Substitutions in a nanobody directed at a DUF4258 protein

The target is a DUF4258 domain-containing protein from a Deltaproteobacteria bacterium.

Target sequence: MGAGQLVEINKRLEPDEATKVISDIVRHGGEIVLSRHCRNRMNERNLSMHDLLAVLLNGVVEGSPEYSKEHEQYRYKVTGQTIDSGKATAVTVILNHRSILIVTVY

Starting nanobody, numbered sequentially along the chain: QVQLQESGGGSVQAGGSLTLSCAASGYTGKIYAMGWFRQAPGKENEGVAAIDGYLDSITYADSVKGRFTISRDNAKDTVYLRMNSLKPEDTAIYYCASAIELGSPLGPKVYWGQGTQVTVSS

The two are predicted to dock like this:
């Protein structure tokens, strides 16, 4: 079973459910699309791609998801630890059962 | 298609050394970053070390600093993890992860190796 097969991604997911969907996509070789803004923010924060992977694999969705008209999907704030035990949040959109978009990091 | 092949795992006694390698093949585009995660039984994945070509940086987990060294060869298609002063706590499956930029607006895609077992006995 692939990641996201059992979840309707257009609807608002509960934090626990979104946490599992996002980590499953990353763990199973899903696509992680980085917006240009996200790349700039990663550079400003000195966050590597592998720091982002650590956050997405082991982090949790915190707070209430917000709907994004631009992406026609909910945004989920995944917060977790970086490789060197720092803390970061990735604002994540689930594009489909195999792909996520990282809108920004902070 | 894209393949990440790990090698170099095995069993050693505490205090020993191992060197892992990860070779990338079957891709077109540029390797953005390469690095290692590990997972021990019953534990979460842990980032170990990474070389990030976009940031021009190397990062290590606090638990391995001073003991592990990550490096990349001239071809940029192979990354190594030299693990010294190994401890039983380092026992895990080690996974190579690579972000490869395919030259499209979609951004880099992440690939994982199959994993290689490292076992450190006291």
């Amino acid at each position: 079973m692939g990641a996201g097969q059992l979840v309707e991604i257009n609807k608002r997911l509960e934090p626990d459910e979104a946490t599992k969907v996002i980590s499953d996509i990353v763990r199973h070789g899903g696509e992680i699309v980085l917006s240009r803004h996200c790349r700039n923010r990663m550079n400003e924060r000195n966050l590597s791609m592998h720091d982002l992977l650590a956050v997405l694999l082991n982090g949790v969705v915190e707070g209430s998801p917000e709907y994004s008209k631009e992406h026609e999907q909910y945004r989920y704030k995944v917060t977790g630890q970086t490789i060197d035990s720092g803390k970061a949040t990735a604002v994540t959109v689930i594009l489909n059962h195999r792909s996520i978009l990282i809108v920004t990091v902070y | 298609q894209v393949q990440l092949q790990e090698s170099g795992g095995g069993s050693v006694q505490a205090g020993g050394s191992l060197t892992l390698s990860c070779a990338a093949s079957g891709y077109t585009g540029k390797i953005y970053a390469m690095g290692w995660f590990r997972q021990a039984p019953g534990k979460e994945n842990e980032g170990v070390a990474a070389i990030d070509g976009y940031l021009d940086s190397i990062t290590y987990a606090d638990s391995v600093k001073g003991r592990f060294t990550i490096s990349r060869d001239n071809a940029k298609d192979t990354v190594y993890l030299r693990m010294n002063s190994l401890k039983p706590e380092d026992t895990a499956i080690y996974y190579c992860a690579s972000a490869i930029e395919l030259g499209s607006p979609l951004g880099p895609k992440v690939y994982w190796g199959q994993g290689t077992q490292v076992t450190v006995s006291s």

All structures and outcomes described here come from prediction, not from experiment.

1. The first mutant changes proline 108 to leucine in the nanobody's CDR3, where the proline rests against target Leu34. The substitution is predicted to strengthen binding, and the mutant becomes the parent, the design on which further changes are made. Leucine keeps the Leu34 contact, reaches target Met49 and forms a main-chain hydrogen bond with target Ile32, while binder Val110 pairs similarly with target Gly30. Binder Leu102 and Pro105 also gain contacts. Proline lacks a backbone NH, so replacing it probably helps the loop pair with the target's strand.

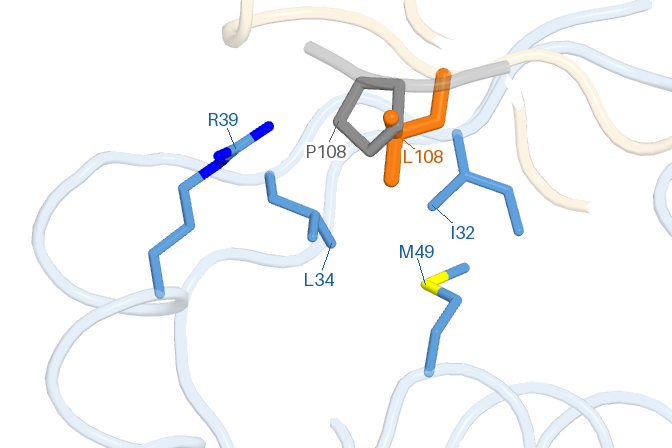
Proline 108 to leucine, with the old side chain in gray, the new one in orange, and target Ile32, Leu34, Arg39 and Met49 in blue. Each close-up shows one of several predicted models, with close polar atoms joined by dashes; the text follows the consensus of the predictions, so the two can differ.

2. Valine 110 to isoleucine enlarges a CDR3 residue that touches target Ile32 and Leu53 and shares a main-chain hydrogen bond with target Gly30. This mutant is a better predicted binder and takes over as the parent, carrying both substitutions. Isoleucine preserves those interactions and adds target Gly29, although binder Pro105 loses its backbone bond to target Arg39. The extra carbon seems to fill the nonpolar space between strand and helix more completely.

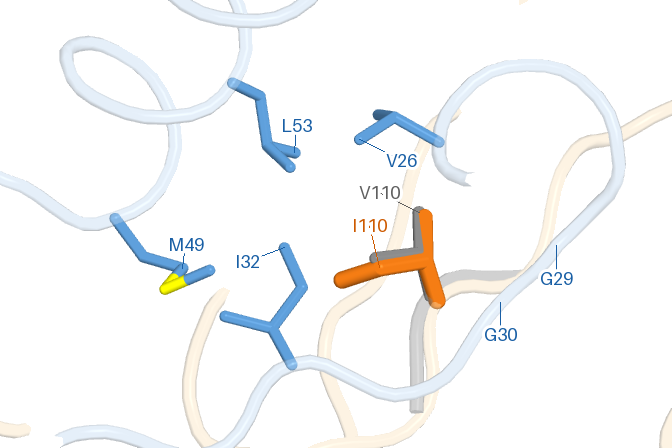
Valine 110 to isoleucine, among target Val26, Gly29, Gly30, Ile32, Met49 and Leu53.

3. Isoleucine 110 to proline puts a ring where the parent contacts target Gly29, Ile32 and Leu53 and bonds to the Gly30 backbone. The mutant is predicted to bind far worse. Proline retains the packing and even reaches target Val26, but the Gly30 bond disappears, and new bonds from binder Tyr32 and Pro105 to target Arg39 do not compensate. The likely cost is broken backbone pairing, since proline has no amide hydrogen to donate.

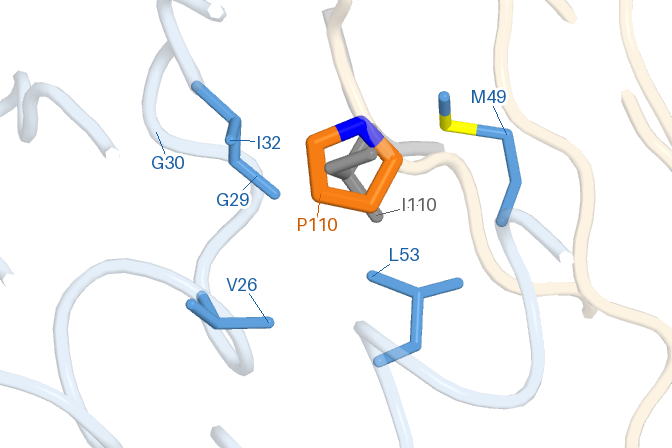
Isoleucine 110 to proline, shown with target Val26, Gly29, Gly30, Ile32 and Leu53.

4. Isoleucine 110 to threonine brings a smaller, polar side chain to the same patch of target Gly29, Ile32 and Leu53. Predicted binding weakens sharply. Threonine still touches Ile32 and makes a hydrogen bond to the backbone of target Gly30, but the pairing between the two main chains is lost, along with the Gly29 and Leu53 contacts. Threonine resembles valine in shape, which suggests that nonpolar character matters here as well as branching.

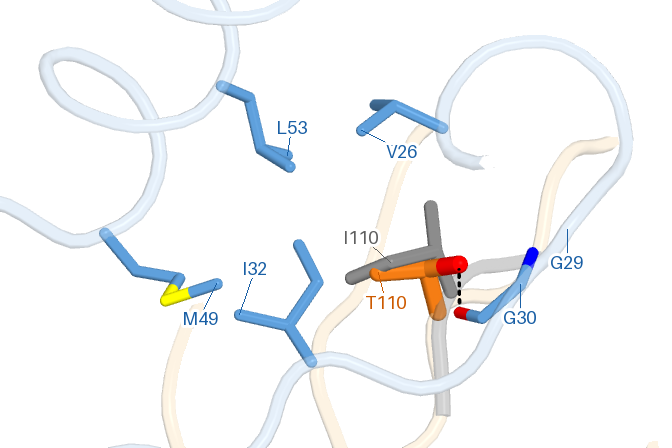
Isoleucine 110 to threonine, beside target Gly29, Gly30, Ile32 and Leu53.

5. Leucine 102 to alanine trims a CDR3 side chain that lies against target Glu31. The mutant is predicted to bind about as well as the parent, which is retained. Alanine makes no consistent contact with the target. A leucine leaning on a charged residue apparently contributes little, so being at the interface need not make a side chain important.

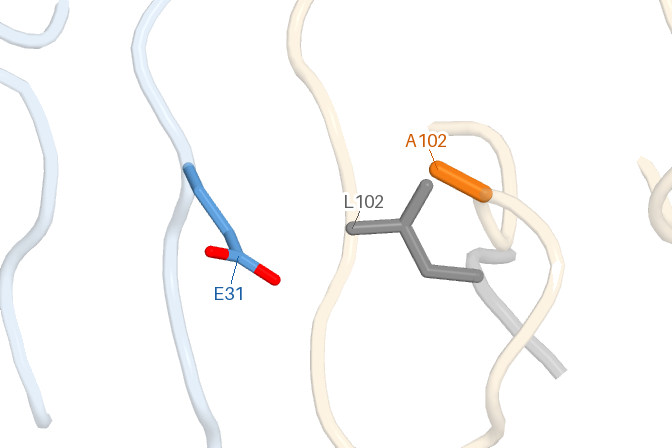
Leucine 102 to alanine, with target Glu31.

6. In CDR2, aspartate 52 to tyrosine replaces a residue that touches target Ser48 and accepts a hydrogen bond from the backbone of target Met49. The result is a poorer predicted binder. Tyrosine stays against Ser48 but loses the bond; elsewhere, binder Thr59 leaves target Ile83, while binder Asp62 and Pro105 pick up contacts. A short carboxylate is well suited to the exposed NH groups at the start of a helix, a role that the bulky ring probably cannot fill.

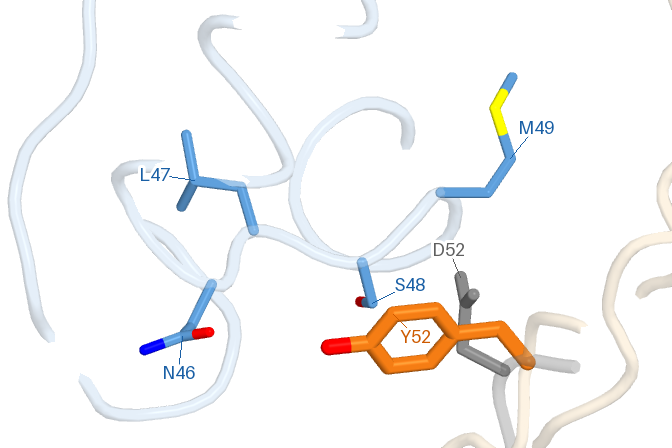
Aspartate 52 to tyrosine, near target Asn46, Leu47, Ser48 and Met49.

7. Alanine 33 to serine adds a hydroxyl to a CDR1 residue that only grazes target Met49 and His50. Predicted binding is essentially unchanged, and the parent keeps its alanine. Serine does form a hydrogen bond with His50. That bond may simply repay the cost of taking the hydroxyl out of water, leaving no net gain.

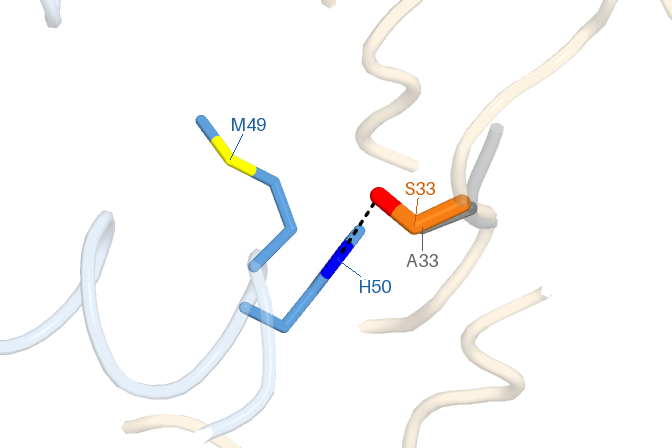
Alanine 33 to serine, next to target Met49 and His50.

8. Glycine 35 to threonine introduces a side chain at a CDR1 position whose backbone forms a hydrogen bond with target His50. The substitution is predicted to weaken binding greatly. Threonine makes its own bond to His50, but the histidine loses its contact with binder Phe37 and its bond to the backbone of binder Ala97. The link from binder Asp52 to target Met49 also breaks. Glycine appears to leave room for the histidine, and a branched side chain in that space may unseat it.

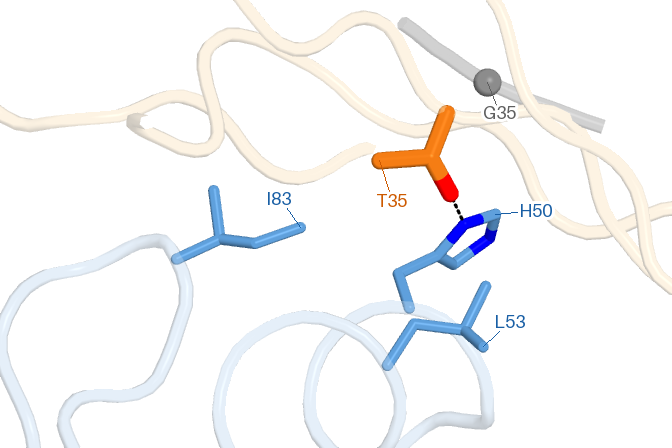
Glycine 35 to threonine, with target His50, Leu53 and Ile83.

9. Isoleucine 110 to alanine leaves only a methyl group where the parent spans target Gly29, Ile32 and Leu53. This mutant is a much poorer predicted binder. Only the Leu53 contact survives, and the main-chain bond to target Gly30 is absent even though alanine is chemically able to make it. A substantial nonpolar side chain probably both buries surface and holds the backbone in position for pairing.

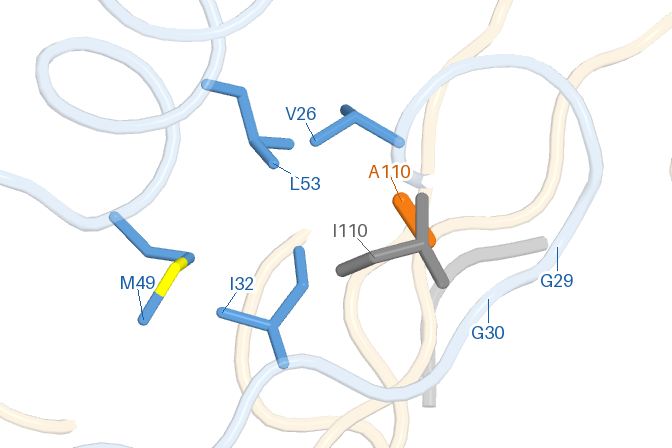
Isoleucine 110 to alanine, among target Gly29, Gly30, Ile32 and Leu53.

10. Leucine 108 to tyrosine alters a residue that, in the present parent, touches target Met49 and pairs with the backbone of target Ile32. The mutant is predicted to bind neither better nor worse, so leucine stays. Tyrosine keeps both interactions, adds contact with target Leu34 and forms a hydrogen bond with target Arg39. The site seems to have room for a ring while the pairing holds, but the added contacts bring no evident benefit.

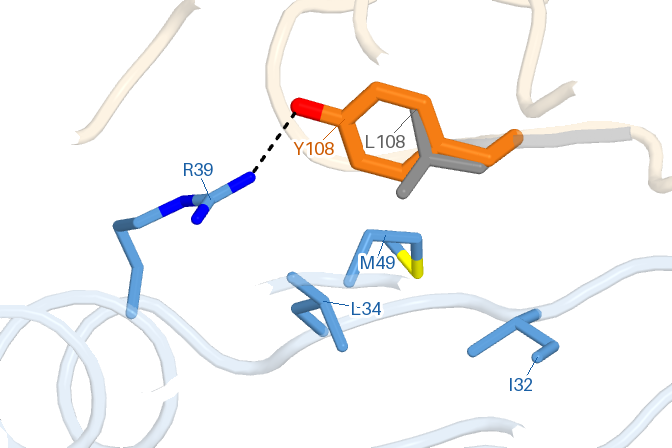
Leucine 108 to tyrosine, shown with target Ile32, Leu34, Arg39 and Met49.

11. Glycine 35 to methionine places a long, flexible side chain on a residue that otherwise meets target His50 through a backbone hydrogen bond. The mutant is predicted to bind worse than the parent. Methionine lies against target His50 and Leu53, and the histidine trades its bonds to the backbone of binder residues 35 and 97 for one to binder Trp36. Binder Thr59 also loses target Ile83. Crowding is again the likely cause, with flexibility perhaps making methionine less damaging than threonine.

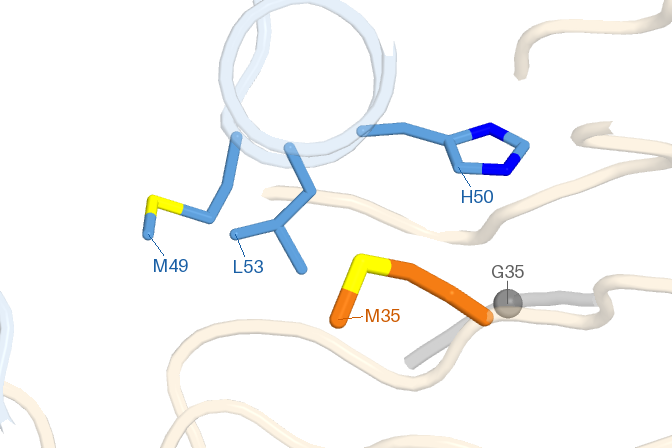
Glycine 35 to methionine, beside target Met49, His50 and Leu53.

12. Alanine 50 to threonine enlarges a CDR2 residue whose methyl group sits against target His50. The change is predicted to weaken binding. Threonine nevertheless keeps that contact, adds a hydrogen bond to the histidine and reaches target Ile83, while binder Pro105 bonds to target Arg39. These contacts do not explain the loss, though extra bulk or a buried polar group beside His50 could be responsible.

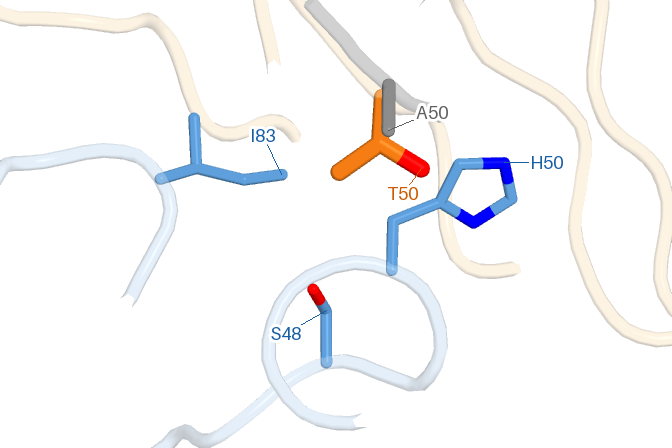
Alanine 50 to threonine, with target Ser48, His50 and Ile83.

13. Leucine 55 to asparagine puts an amide in place of a CDR2 side chain that lies across target Asn43, Asn46, Leu47 and Ser48. The mutant is a comparable predicted binder and is not carried forward. Asparagine finds no stable partner, and binder Asp52 loses its bond to target Met49, while binder Tyr32 meets target Arg39. Leucine may gain little from this largely polar patch. The result also cautions against blaming the penalty of tyrosine 52 solely on the lost Met49 bond.

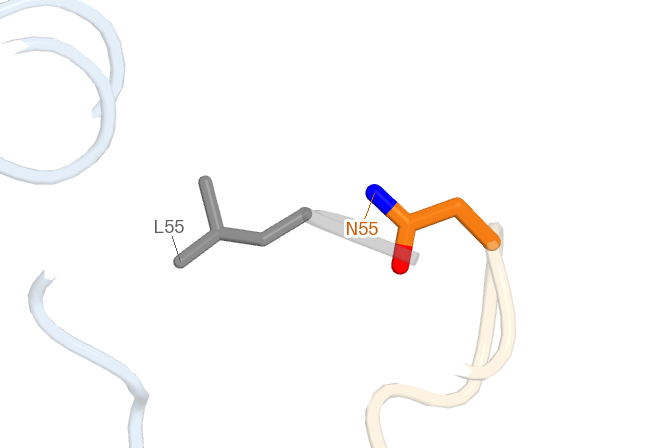
Leucine 55 to asparagine, with the parent superimposed on the new pose and no target residue near enough to draw.

14. Leucine 108 to glutamate introduces a negative charge where the parent contacts target Met49 and bonds to the main chain of target Ile32. A large loss of binding is predicted. Glutamate forms a salt bridge with target Arg39, and its packing and backbone bond both move to target Leu34; binder Ile110 loses target Gly29. The charge plausibly draws the loop out of its preferred alignment, whereas tyrosine reaches the same arginine without giving up Ile32 or Met49.

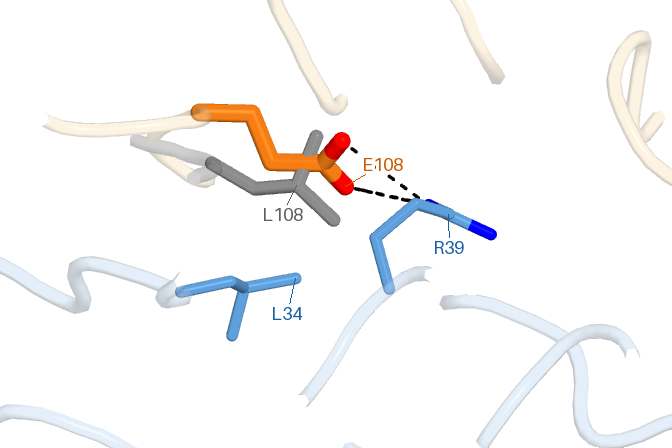
Leucine 108 to glutamate, with the parent superimposed on the new pose, near target Leu34 and Arg39.

15. Glycine 35 to arginine sets a large, positively charged side chain where the binder's backbone bonds to target His50. The mutant is predicted to bind much worse. No reliable arrangement of the complex emerges, so its contacts cannot be described. The outcome is consistent with the histidine needing the space that glycine leaves open, although size and charge cannot be separated here.

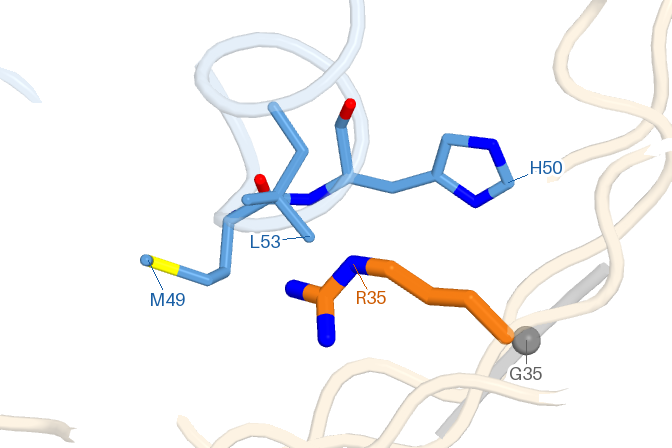
Glycine 35 to arginine, shown with target Met49, His50 and Leu53.

16. Alanine 50 to glutamate exchanges the methyl group against target His50 for a longer, acidic side chain. This substitution is predicted to weaken binding severely. Glutamate touches target Ser48, Met49 and His50, bonding to the serine and to the backbone of the other two. Meanwhile binder Gly35, Asp52 and Thr59 lose their respective links to target His50, Met49 and Ile83. The carboxylate seems to compete with Asp52 for the start of the helix and to disturb the seating of the histidine.

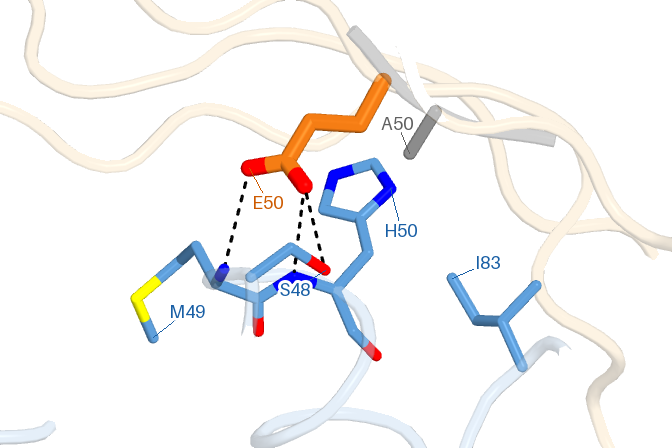
Alanine 50 to glutamate, among target Ser48, Met49, His50 and Ile83.

17. Lysine 109 to arginine conserves the charge of a CDR3 residue that bonds to the backbone of target Gly29 and touches target Gly30. Predicted binding stays about the same, and the parent stands. Arginine reproduces both interactions and comes close to the like charge of target Arg98. Either basic residue appears adequate, with any repulsion being small or offset.

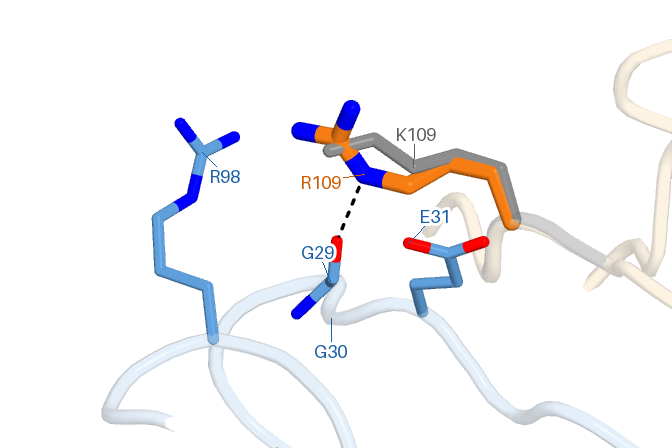
Lysine 109 to arginine, beside target Gly29, Gly30, Glu31 and Arg98.

The best design overall is mutant 2, which combines proline 108 to leucine with valine 110 to isoleucine. It is predicted to bind far better than the starting nanobody, and its interface is modelled with confidence.

Final sequence: QVQLQESGGGSVQAGGSLTLSCAASGYTGKIYAMGWFRQAPGKENEGVAAIDGYLDSITYADSVKGRFTISRDNAKDTVYLRMNSLKPEDTAIYYCASAIELGSPLGLKIYWGQGTQVTVSS

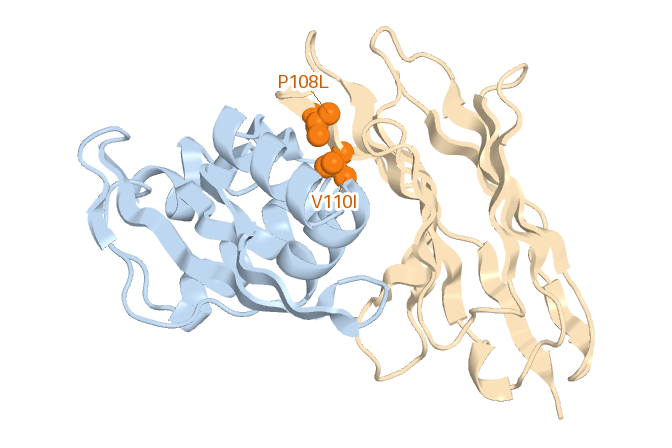
The final complex, with the target in pale blue, the binder in pale orange, and the substituted side chains of Leu108 and Ile110 as orange spheres.

The predictions favor a binder whose CDR3 backbone pairs with the target strand at Gly30 and Ile32, supported by nonpolar side chains. At binder position 108, leucine or tyrosine preserves this pairing and covers target Met49, while proline and glutamate do less well. At position 110, isoleucine is preferred to valine, and proline, threonine and alanine are strongly disfavored. Between them, position 109 accepts lysine or arginine.

The predictions also favor leaving room for target His50, with glycine at binder position 35 and alanine at 50. Every larger residue tried at either position weakens predicted binding, even when it adds hydrogen bonds. Nearby, aspartate suits position 52 better than tyrosine. Framework Phe37 and Trp112 of the binder cover the target helix around Leu57, though no mutant tests their contribution, and positions 33, 55 and 102 each tolerate the one substitution tried. What to avoid above all is gaining a polar contact at the expense of the strand pairing or the fit around His50.